The target is single-stranded DNA-binding protein from Betaproteobacteria.

Target sequence: MAASVNEVRLIGNIGRTPELNYLPSGMPVVDLSVATTSRRKEKETGDRLEKTQWHRVVFYGNTALAVAEYATKSRQVYIEGEIDYDSYEKSGVTHYVTKIFGRSFQLLGPTPAAARGEAPAGGYDQGDDIPG

Starting minibinder: SPDSPEYQEQVDDLVERNSELMYMMYNDIKKEMPGLSFDEIKEEYSKGFIRAMKENRGITDEGLLYEVIDRMYDEKQQ

Structure prediction before any mutation:
Amino acid sequence: MAASVNEVRLIGNIGRTPELNYLPSGMPVVDLSVATTSRRKEKETGDRLEKTQWHRVVFYGNTALAVAEYATKSRQVYIEGEIDYDSYEKSGVTHYVTKIFGRSFQLLGPTPAAARGEAPAGGYDQGDDIPG
Amino acid sequence: SPDSPEYQEQVDDLVERNSELMYMMYNDIKKEMPGLSFDEIKEEYSKGFIRAMKENRGITDEGLLYEVIDRMYDEKQQ
């Protein structure tokens, strides 16, 4: 059998308190939005540019329940999972969705409000919203 | 009251928090209940959303919850 690897690891900050939801079967589902910030050097000017990217991590079942219970806005988190590419049809148009299937998570650090600077590199504090 | 700024802020917040999750769950719902139309999948999502809001957020005002649902689907379906 051919082997393949599909692994994602992220350390970032939770953009908003996750919302638990349920499939018709009763299976818990939670969508966790995680921000990561990278830096690039502009070749023409030498300036350092920052880019914040938002990752959508979906957990199911007991892990979703744990995420919903413990994860809160602005907390730093370590995520392990895998990338999933999906699509759906709406009014004859195909829409594409990229998400991460979360396999595990671990909250990091003590408190984002008391330790200003644990927010994404954009300087956000408690109460920040996810872009877009 | 639907006219109050606090009510509309709550609607806006819930719409923002939940707008993309329905589309991410679309295929999960379709796998559990094959043959549903888009509108029927919307309805199944709504049941789970309402359950979650009541059980996990203590939000029992169904008028508010249905306004959130309608806002999440509104523009792209017309």
């Amino acid at each position: 059998m051919a082997a393949s690897v599909n692994e994602v690891r992220l350390i970032g900050n939770i953009g908003r308190t996750p919302e638990l939801n349920y499939l018709p079967s009763g299976m818990p589902v939670v969508d966790l939005s995680v921000a990561t910030t990278s830096r690039r050097k502009e070749k023409e000017t030498g300036d350092r540019l920052e880019k914040t990217q938002w990752h959508r991590v979906v957990f199911y079942g007991n892990t979703a329940l744990a995420v919903a219970e413990y994860a809160t806005k602005s907390r730093q988190v370590y995520i392990e999972g895998e990338i999933d590419y999906d699509s759906y049809e709406k009014s004859g148009v195909t829409h594409y969705v990229t998400k991460i299937f979360g396999r595990s998570f671990q909250l990091l650090g003590p408190t984002p409000a008391a330790a200003r600077g644990e927010a994404p590199a954009g300087g956000y504090d408690q109460g920040d919203d996810i872009p877009g | 009251s639907p006219d109050s700024p606090e009510y509309q802020e709550q609607v806006d917040d819930l719409v923002e928090r939940n707008s993309e999750l329905m589309y991410m769950m679309y295929n999960d719902i379709k796998k559990e209940m094959p043959g549903l139309s888009f509108d029927e999948i919307k309805e199944e999502y709504s049941k789970g959303f309402i359950r979650a809001m009541k059980e996990n957020r203590g939000i029992t005002d169904e008028g508010l919850l249905y306004e959130v649902i309608d806002r999440m689907y509104d523009e792209k379906q017309q």

Nothing here is measured in a laboratory: the structures are computed, and each effect is judged by how a prediction model rates the interface.

## Mutant 1: positions 51 and 53

The first mutant swaps Arg51 to Tyr and Met53 to Phe in the binder's second helix. Arg51 rests against target Tyr22, while Met53 grazes target Glu19. The predicted effect is strongly negative, so the starting sequence remains the working design. No reliable binding arrangement emerges. The added rings may crowd this part of the helix, but neither can be blamed alone.

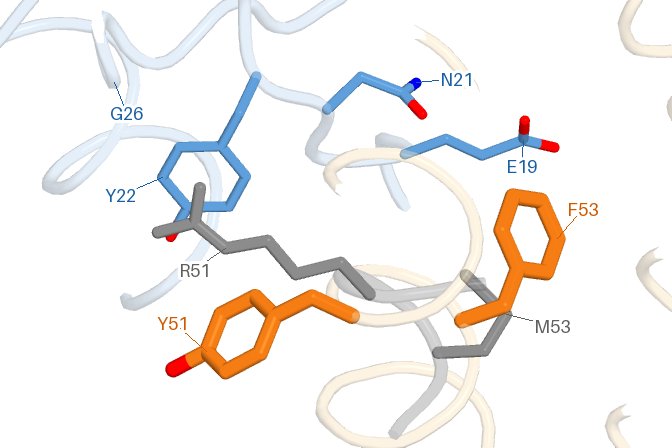
Arg51 to Tyr and Met53 to Phe, with old side chains in gray, new ones in orange, and target Glu19, Asn21 and Tyr22 in blue. The close-ups each come from a single predicted structure, whose polar contacts are dashed; the text counts only contacts that most of the models share.

## Mutant 2: positions 38 and 48

In the same helix, the swaps are Phe38 to Leu and Gly48 to Pro. Phe38 has no consistent target partner, and Gly48 brushes target Asn21 and Tyr22. Predicted affinity is far lower, and the binder's placement becomes uncertain. Proline lacks the backbone amide hydrogen that helices rely on, making distortion a plausible cause.

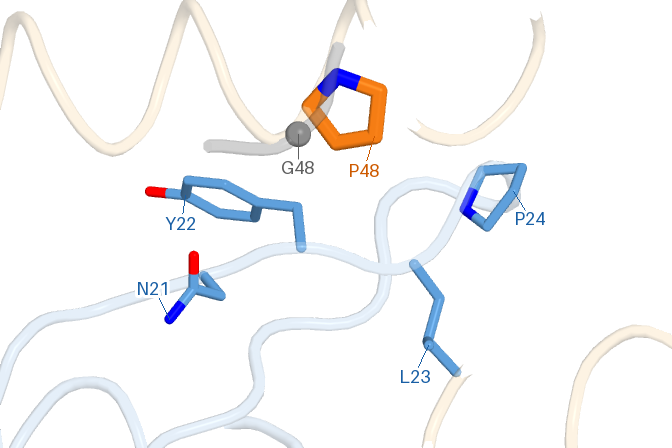
Gly48 to Pro beside target Asn21, Tyr22, Leu23 and Pro24.

## Mutant 3: positions 17 and 32

Arg17 to Lys and Glu32 to Val alter the first helix. Arg17 forms a salt bridge with target Glu19, hydrogen-bonds to the target's Thr17 backbone and touches its Arg16. Glu32 lies against target Leu23 and hydrogen-bonds to target Ser25. The predicted effect is sharply negative, leaving no dependable complex. Lost polar contacts are a likely reason: valine's side chain cannot hydrogen-bond, and lysine offers fewer donors than arginine.

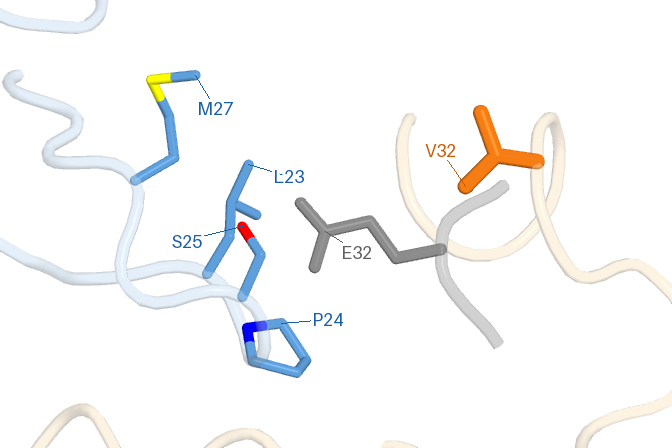
Glu32 to Val, overlaid on the working design's pose near target Leu23 and Ser25.

## Mutant 4: positions 32 and 59

Glu32 to Lys changes the partner of target Ser25, while Ile59 to Val shortens a loop residue with no lasting target contact. This mutant has much lower predicted affinity and cannot be placed with confidence. Glutamate accepts hydrogen bonds whereas lysine donates them, which may spoil the fit to that serine's side chain and backbone.

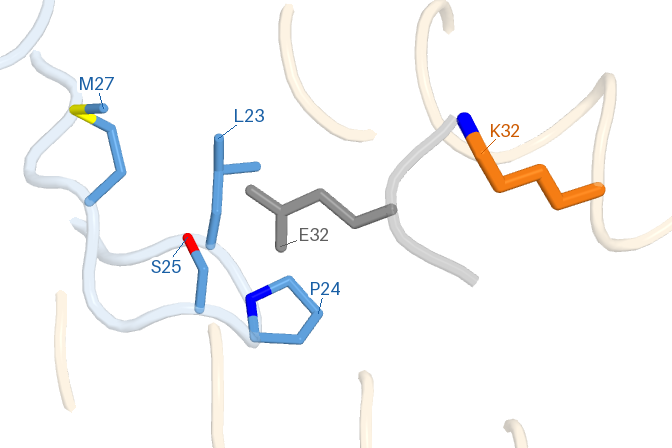
Glu32 to Lys, superimposed on the earlier pose beside target Pro24 and Ser25.

## Mutant 5: positions 44 and 52

The second helix takes Glu44 to Leu and Ala52 to Val. Glu44 just reaches target Pro24, and Ala52 sits against target Tyr22. Predicted affinity falls steeply, with no settled binding mode. Branched valine may be too bulky beside the tyrosine, and it favors helices less than alanine does.

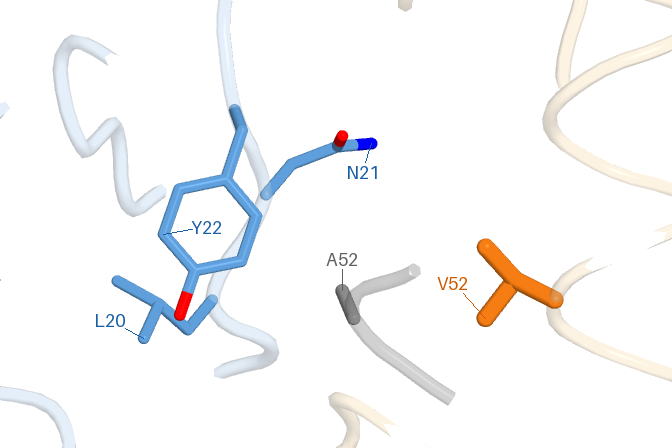
Ala52 to Val, laid onto the earlier pose near target Leu20, Asn21 and Tyr22.

## Mutant 6: positions 28 and 38

Asp28 to Glu accompanies Phe38 to Tyr. From the first helix, Asp28 touches target Leu23 and hydrogen-bonds to target Tyr60; Phe38 makes no steady contact. The predicted effect is large and negative, and the new contacts cannot be trusted. Since charge is conserved, side-chain length may matter at position 28, although the other swap could disturb the fold.

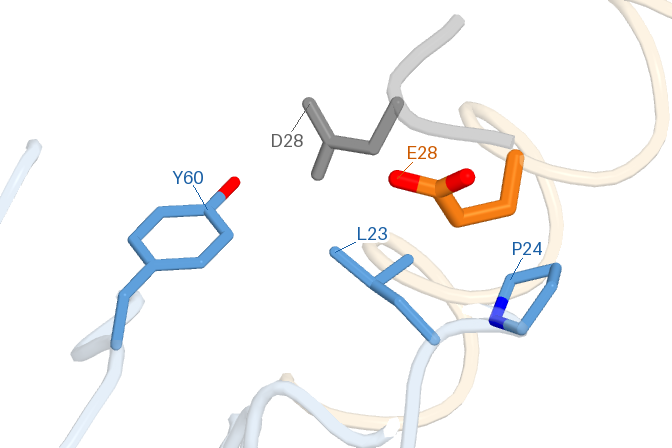
Asp28 to Glu, overlaid on the earlier pose by target Leu23 and Tyr60.

## Mutant 7: positions 16 and 51

Here the swaps are Glu16 to Asn, where the first helix skims target Arg16, and Arg51 to Lys, against target Tyr22. Predicted affinity is essentially unchanged, and neither swap is kept. Both contacts persist, suggesting that lysine's long chain can stand in for arginine's against the ring.

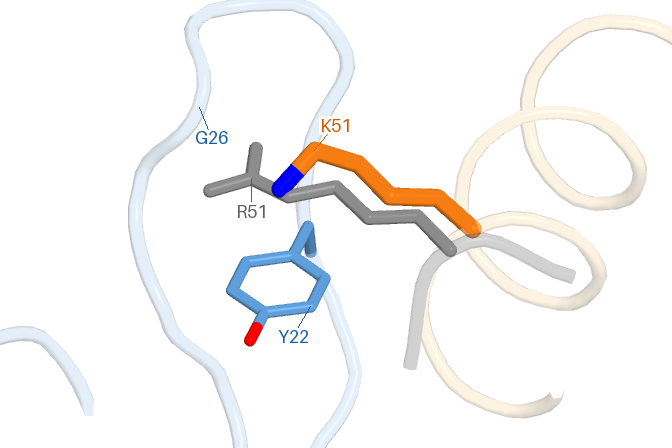
Arg51 to Lys with target Tyr22 and Gly26.

## Mutant 8: positions 28 and 57

Asp28 to Ser shortens the partner of target Tyr60. Arg57 to Asn replaces a second-helix residue that forms a salt bridge with target Glu19. A strongly negative predicted effect follows, with no credible docked structure. The shorter, uncharged side chains may fail to reach their partners.

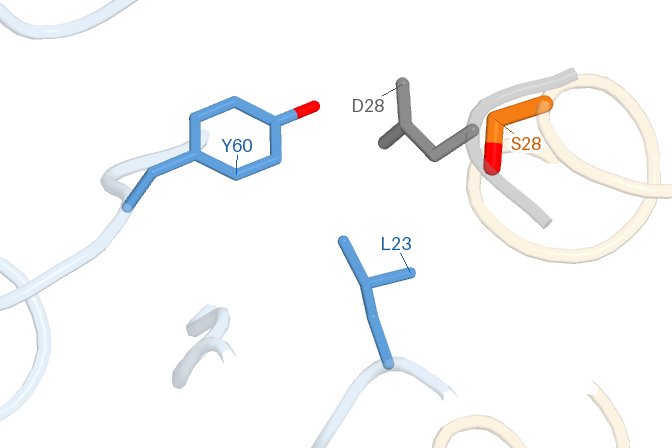
Asp28 to Ser, superimposed on the earlier pose near target Leu23 and Tyr60.

## Mutant 9: positions 28 and 33

Asp28 to Tyr, beside target Leu23 and Tyr60, is paired with Met33 to Phe, in a loop touching target Pro24. Predicted affinity is far lower. The binder sits differently, and neither new ring holds a target contact. Possibly the original arrangement cannot accommodate their bulk or the loss of the aspartate's hydrogen bond.

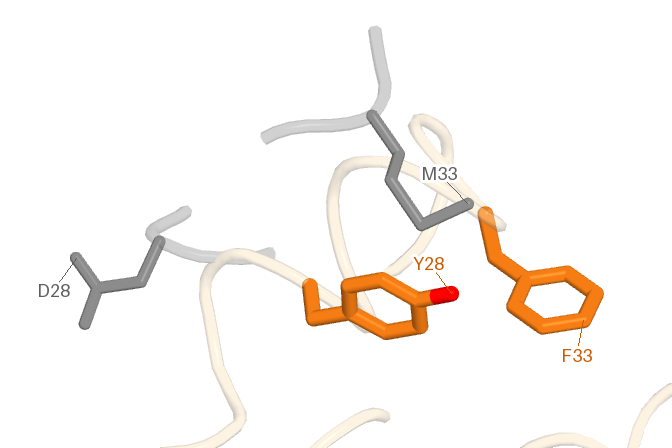
Asp28 to Tyr and Met33 to Phe, with the old binder laid onto the new pose and no target residue close enough to draw.

## Mutant 10: positions 17 and 29

This mutant combines Arg17 to Pro and Ile29 to Val in the first helix. Arg17 engages target Arg16, Thr17 and Glu19, and Ile29 leans on target Pro24. The predicted effect is negative. The binder shifts: its Pro17 backbone hydrogen-bonds to target Arg56, and its Val29 meets target Leu23. Binder Asp28 and Glu32 leave that leucine. The arginine may have helped hold the helix in register.

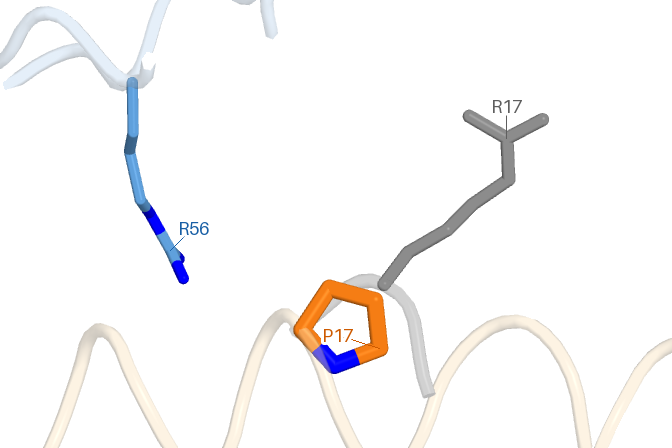
Arg17 to Pro near target Arg56, with the old binder overlaid on the new pose.

## Mutant 11: positions 25 and 56

Met25 to Glu changes a first-helix residue nestled among target Asn21, Leu23 and Val29. Asn56 to Trp changes a second-helix residue that touches target Leu20 and hydrogen-bonds to target Tyr22. Predicted affinity drops greatly, and no placement is convincing. Burying a charge against nonpolar side chains is probably costly, and tryptophan may also be too large.

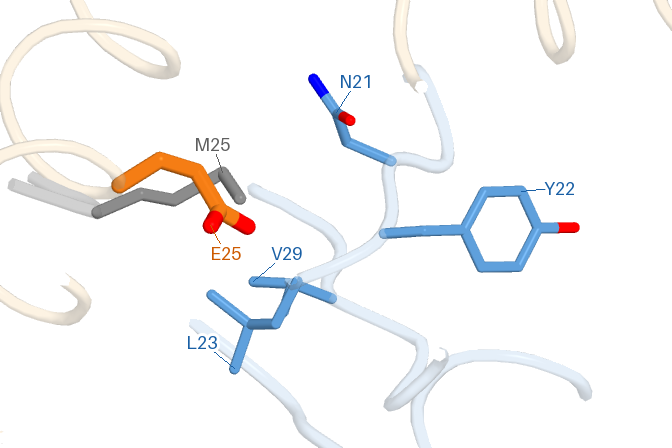
Met25 to Glu, laid onto the earlier pose among target Asn21, Leu23 and Val29.

## Mutant 12: positions 16 and 48

Glu16 to Gln and Gly48 to Asn involve glancing contacts, the former with target Arg16 and the latter with target Asn21 and Tyr22. The predicted effect is neutral, so the working design stands. Gln16 remains peripheral, while Asn48 settles against target Tyr22. Position 48 evidently has room for a side chain, so any harm from proline more likely concerns the backbone.

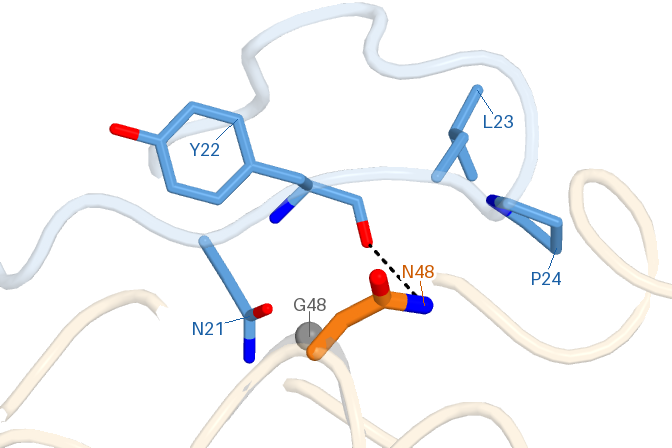
Gly48 to Asn alongside target Asn21 and Tyr22.

## Mutant 13: positions 18 and 21

The first helix receives Asn18 to Thr and Leu21 to Phe. Asn18 contacts target Glu19, and Leu21 contacts target Asn21 and Asp31. Predicted affinity is higher, and both swaps enter the working design. Phe21 keeps leucine's partners and adds target Glu19, Leu20, Val29 and Val30. Thr18 has no steady partner, and binder Arg57 loses its salt bridge. Broader coverage of the target's strands by the flat ring is the likeliest benefit, though the swaps are not tested separately.

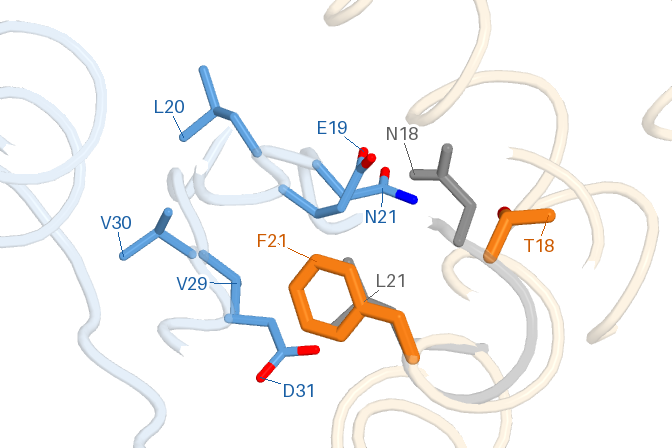
Leu21 to Phe and Asn18 to Thr with target Glu19, Leu20, Asn21, Val29, Val30 and Asp31.

## Mutant 14: positions 25 and 45

Met25 to Phe and Tyr45 to His come next. Met25 faces the patch around target Leu23, while Tyr45, in the second helix, rests on target Asn21. The predicted effect is negative, and both swaps are dropped. Phe25 reaches target Val29, Val30, Val58 and Tyr60, but His45 scarcely meets the asparagine, and binder Phe21 loses target Glu19, Leu20 and Val30. The neighboring phenylalanines may compete for the same surface.

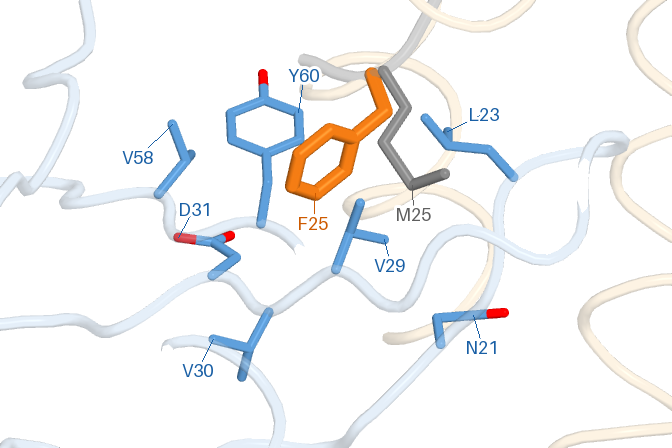
Met25 to Phe near target Val29, Val30, Val58 and Tyr60.

## Mutant 15: positions 52 and 76

Ala52 to Gly removes a methyl group lying against target Leu20 and Tyr22. Lys76 to Leu alters a third-helix residue that grazes target Lys90. The predicted effect is positive, making this the working design. Both new residues touch the target only lightly. Elsewhere, binder Thr18 gains target Glu19 and binder Glu20 gains target Tyr88 and Val97, while other contacts lapse, including a backbone hydrogen bond from binder Met24 to target Lys99. Local contacts do not explain the gain; a subtle resettling or less repulsion near target Lys90 might.

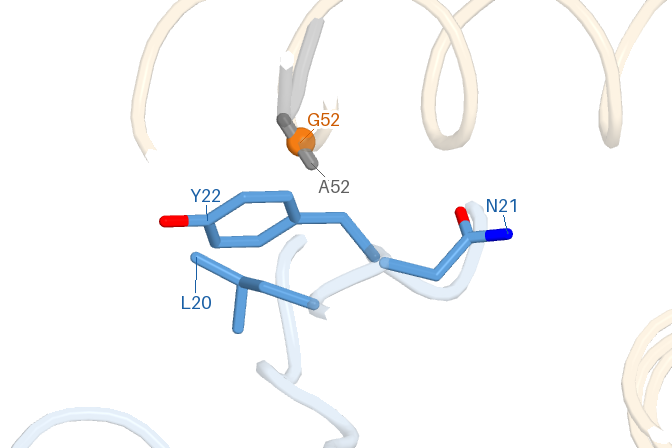
Ala52 to Gly beside target Leu20, Asn21 and Tyr22.

## Mutant 16: positions 33 and 55

Met33 to Trp enlarges the loop residue on target Pro24, and Glu55 to Phe replaces a second-helix residue hydrogen-bonded to target Tyr22. Much lower predicted affinity leaves the working design in place. Trp33 still meets the proline, but Phe55 lies on target Leu20 instead, and binder Thr18 and Glu20 lose packing. The missing hydrogen bond and extra bulk may both contribute.

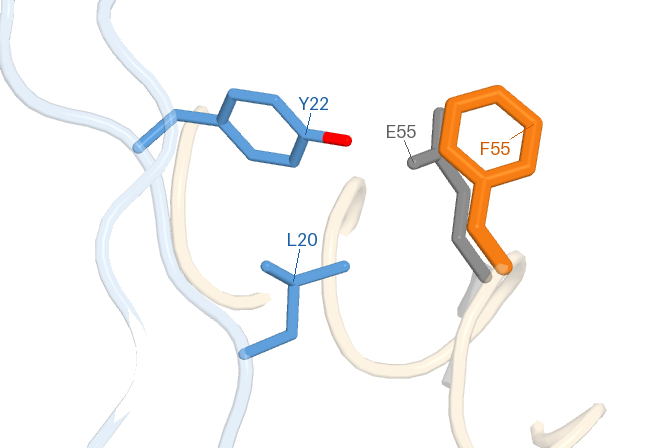
Glu55 to Phe with target Leu20 and Tyr22.

## Mutant 17: positions 18 and 24

The swaps are Thr18 to Tyr and Met24 to His, both in the first helix. Thr18 touches target Glu19, and Met24 lies across target Arg56 and Val97. The predicted effect is heavily negative, so neither is kept. Tyr18 hydrogen-bonds to target Glu19 and His24 to target Lys99, but methionine's contacts disappear and binder Phe21 loses target Glu19 and Val30. The new bonds apparently fail to repay the lost packing.

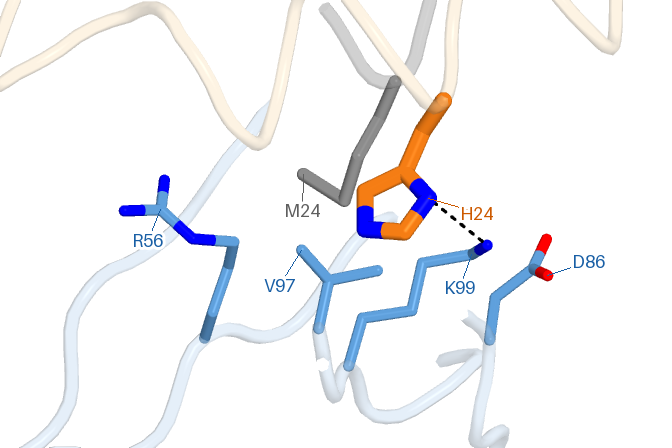
Met24 to His among target Arg56, Asp86, Val97 and Lys99.

## What the predictions favor

The best design is mutant 15, which carries Asn18 to Thr, Leu21 to Phe, Ala52 to Gly and Lys76 to Leu. Its interface is confidently modelled, and its predicted affinity is far higher than the starting design's.

Final sequence: SPDSPEYQEQVDDLVERTSEFMYMMYNDIKKEMPGLSFDEIKEEYSKGFIRGMKENRGITDEGLLYEVIDRMYDELQQ

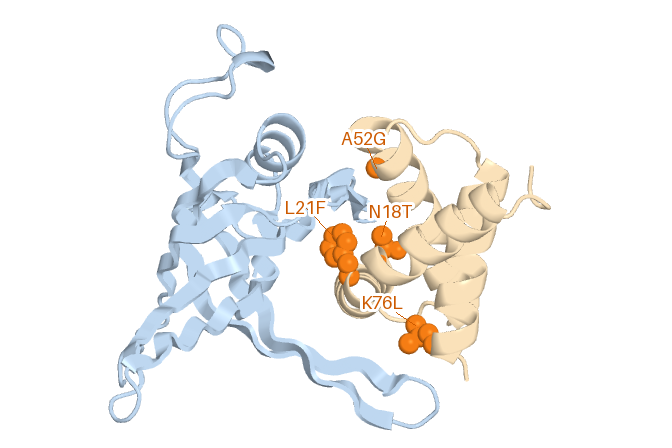
The final complex, with the target pale blue, the binder pale orange and side chains that differ from the start as orange spheres.

The predictions favor a nonpolar center on the binder's first helix: an aromatic ring at 21 over target Val29 and Val30, flexible methionines at 24 and 25, and Ile29 joining the loop's Met33 at target Pro24. Polar side chains of suitable length surround it. Binder Arg17 pairs with target Glu19, Glu20 with target Arg56, Asn27 with target Asp86, Asp28 with target Tyr60, and Glu32 with target Ser25. On the second helix, a very small residue at 52 and hydrogen-bonding residues at 55 and 56 suit the strand bearing target Leu20 and Tyr22.

Because the swaps come in pairs, individual preferences remain inferences. Binder positions 16, 48 and 51 tolerate modest polar replacements. The predictions argue against replacing Arg17, Asp28 or Glu32, putting proline in the contacting helices, making 24 or 25 polar, adding a second ring at 25, or crowding target Tyr22 with bulky hydrophobic side chains.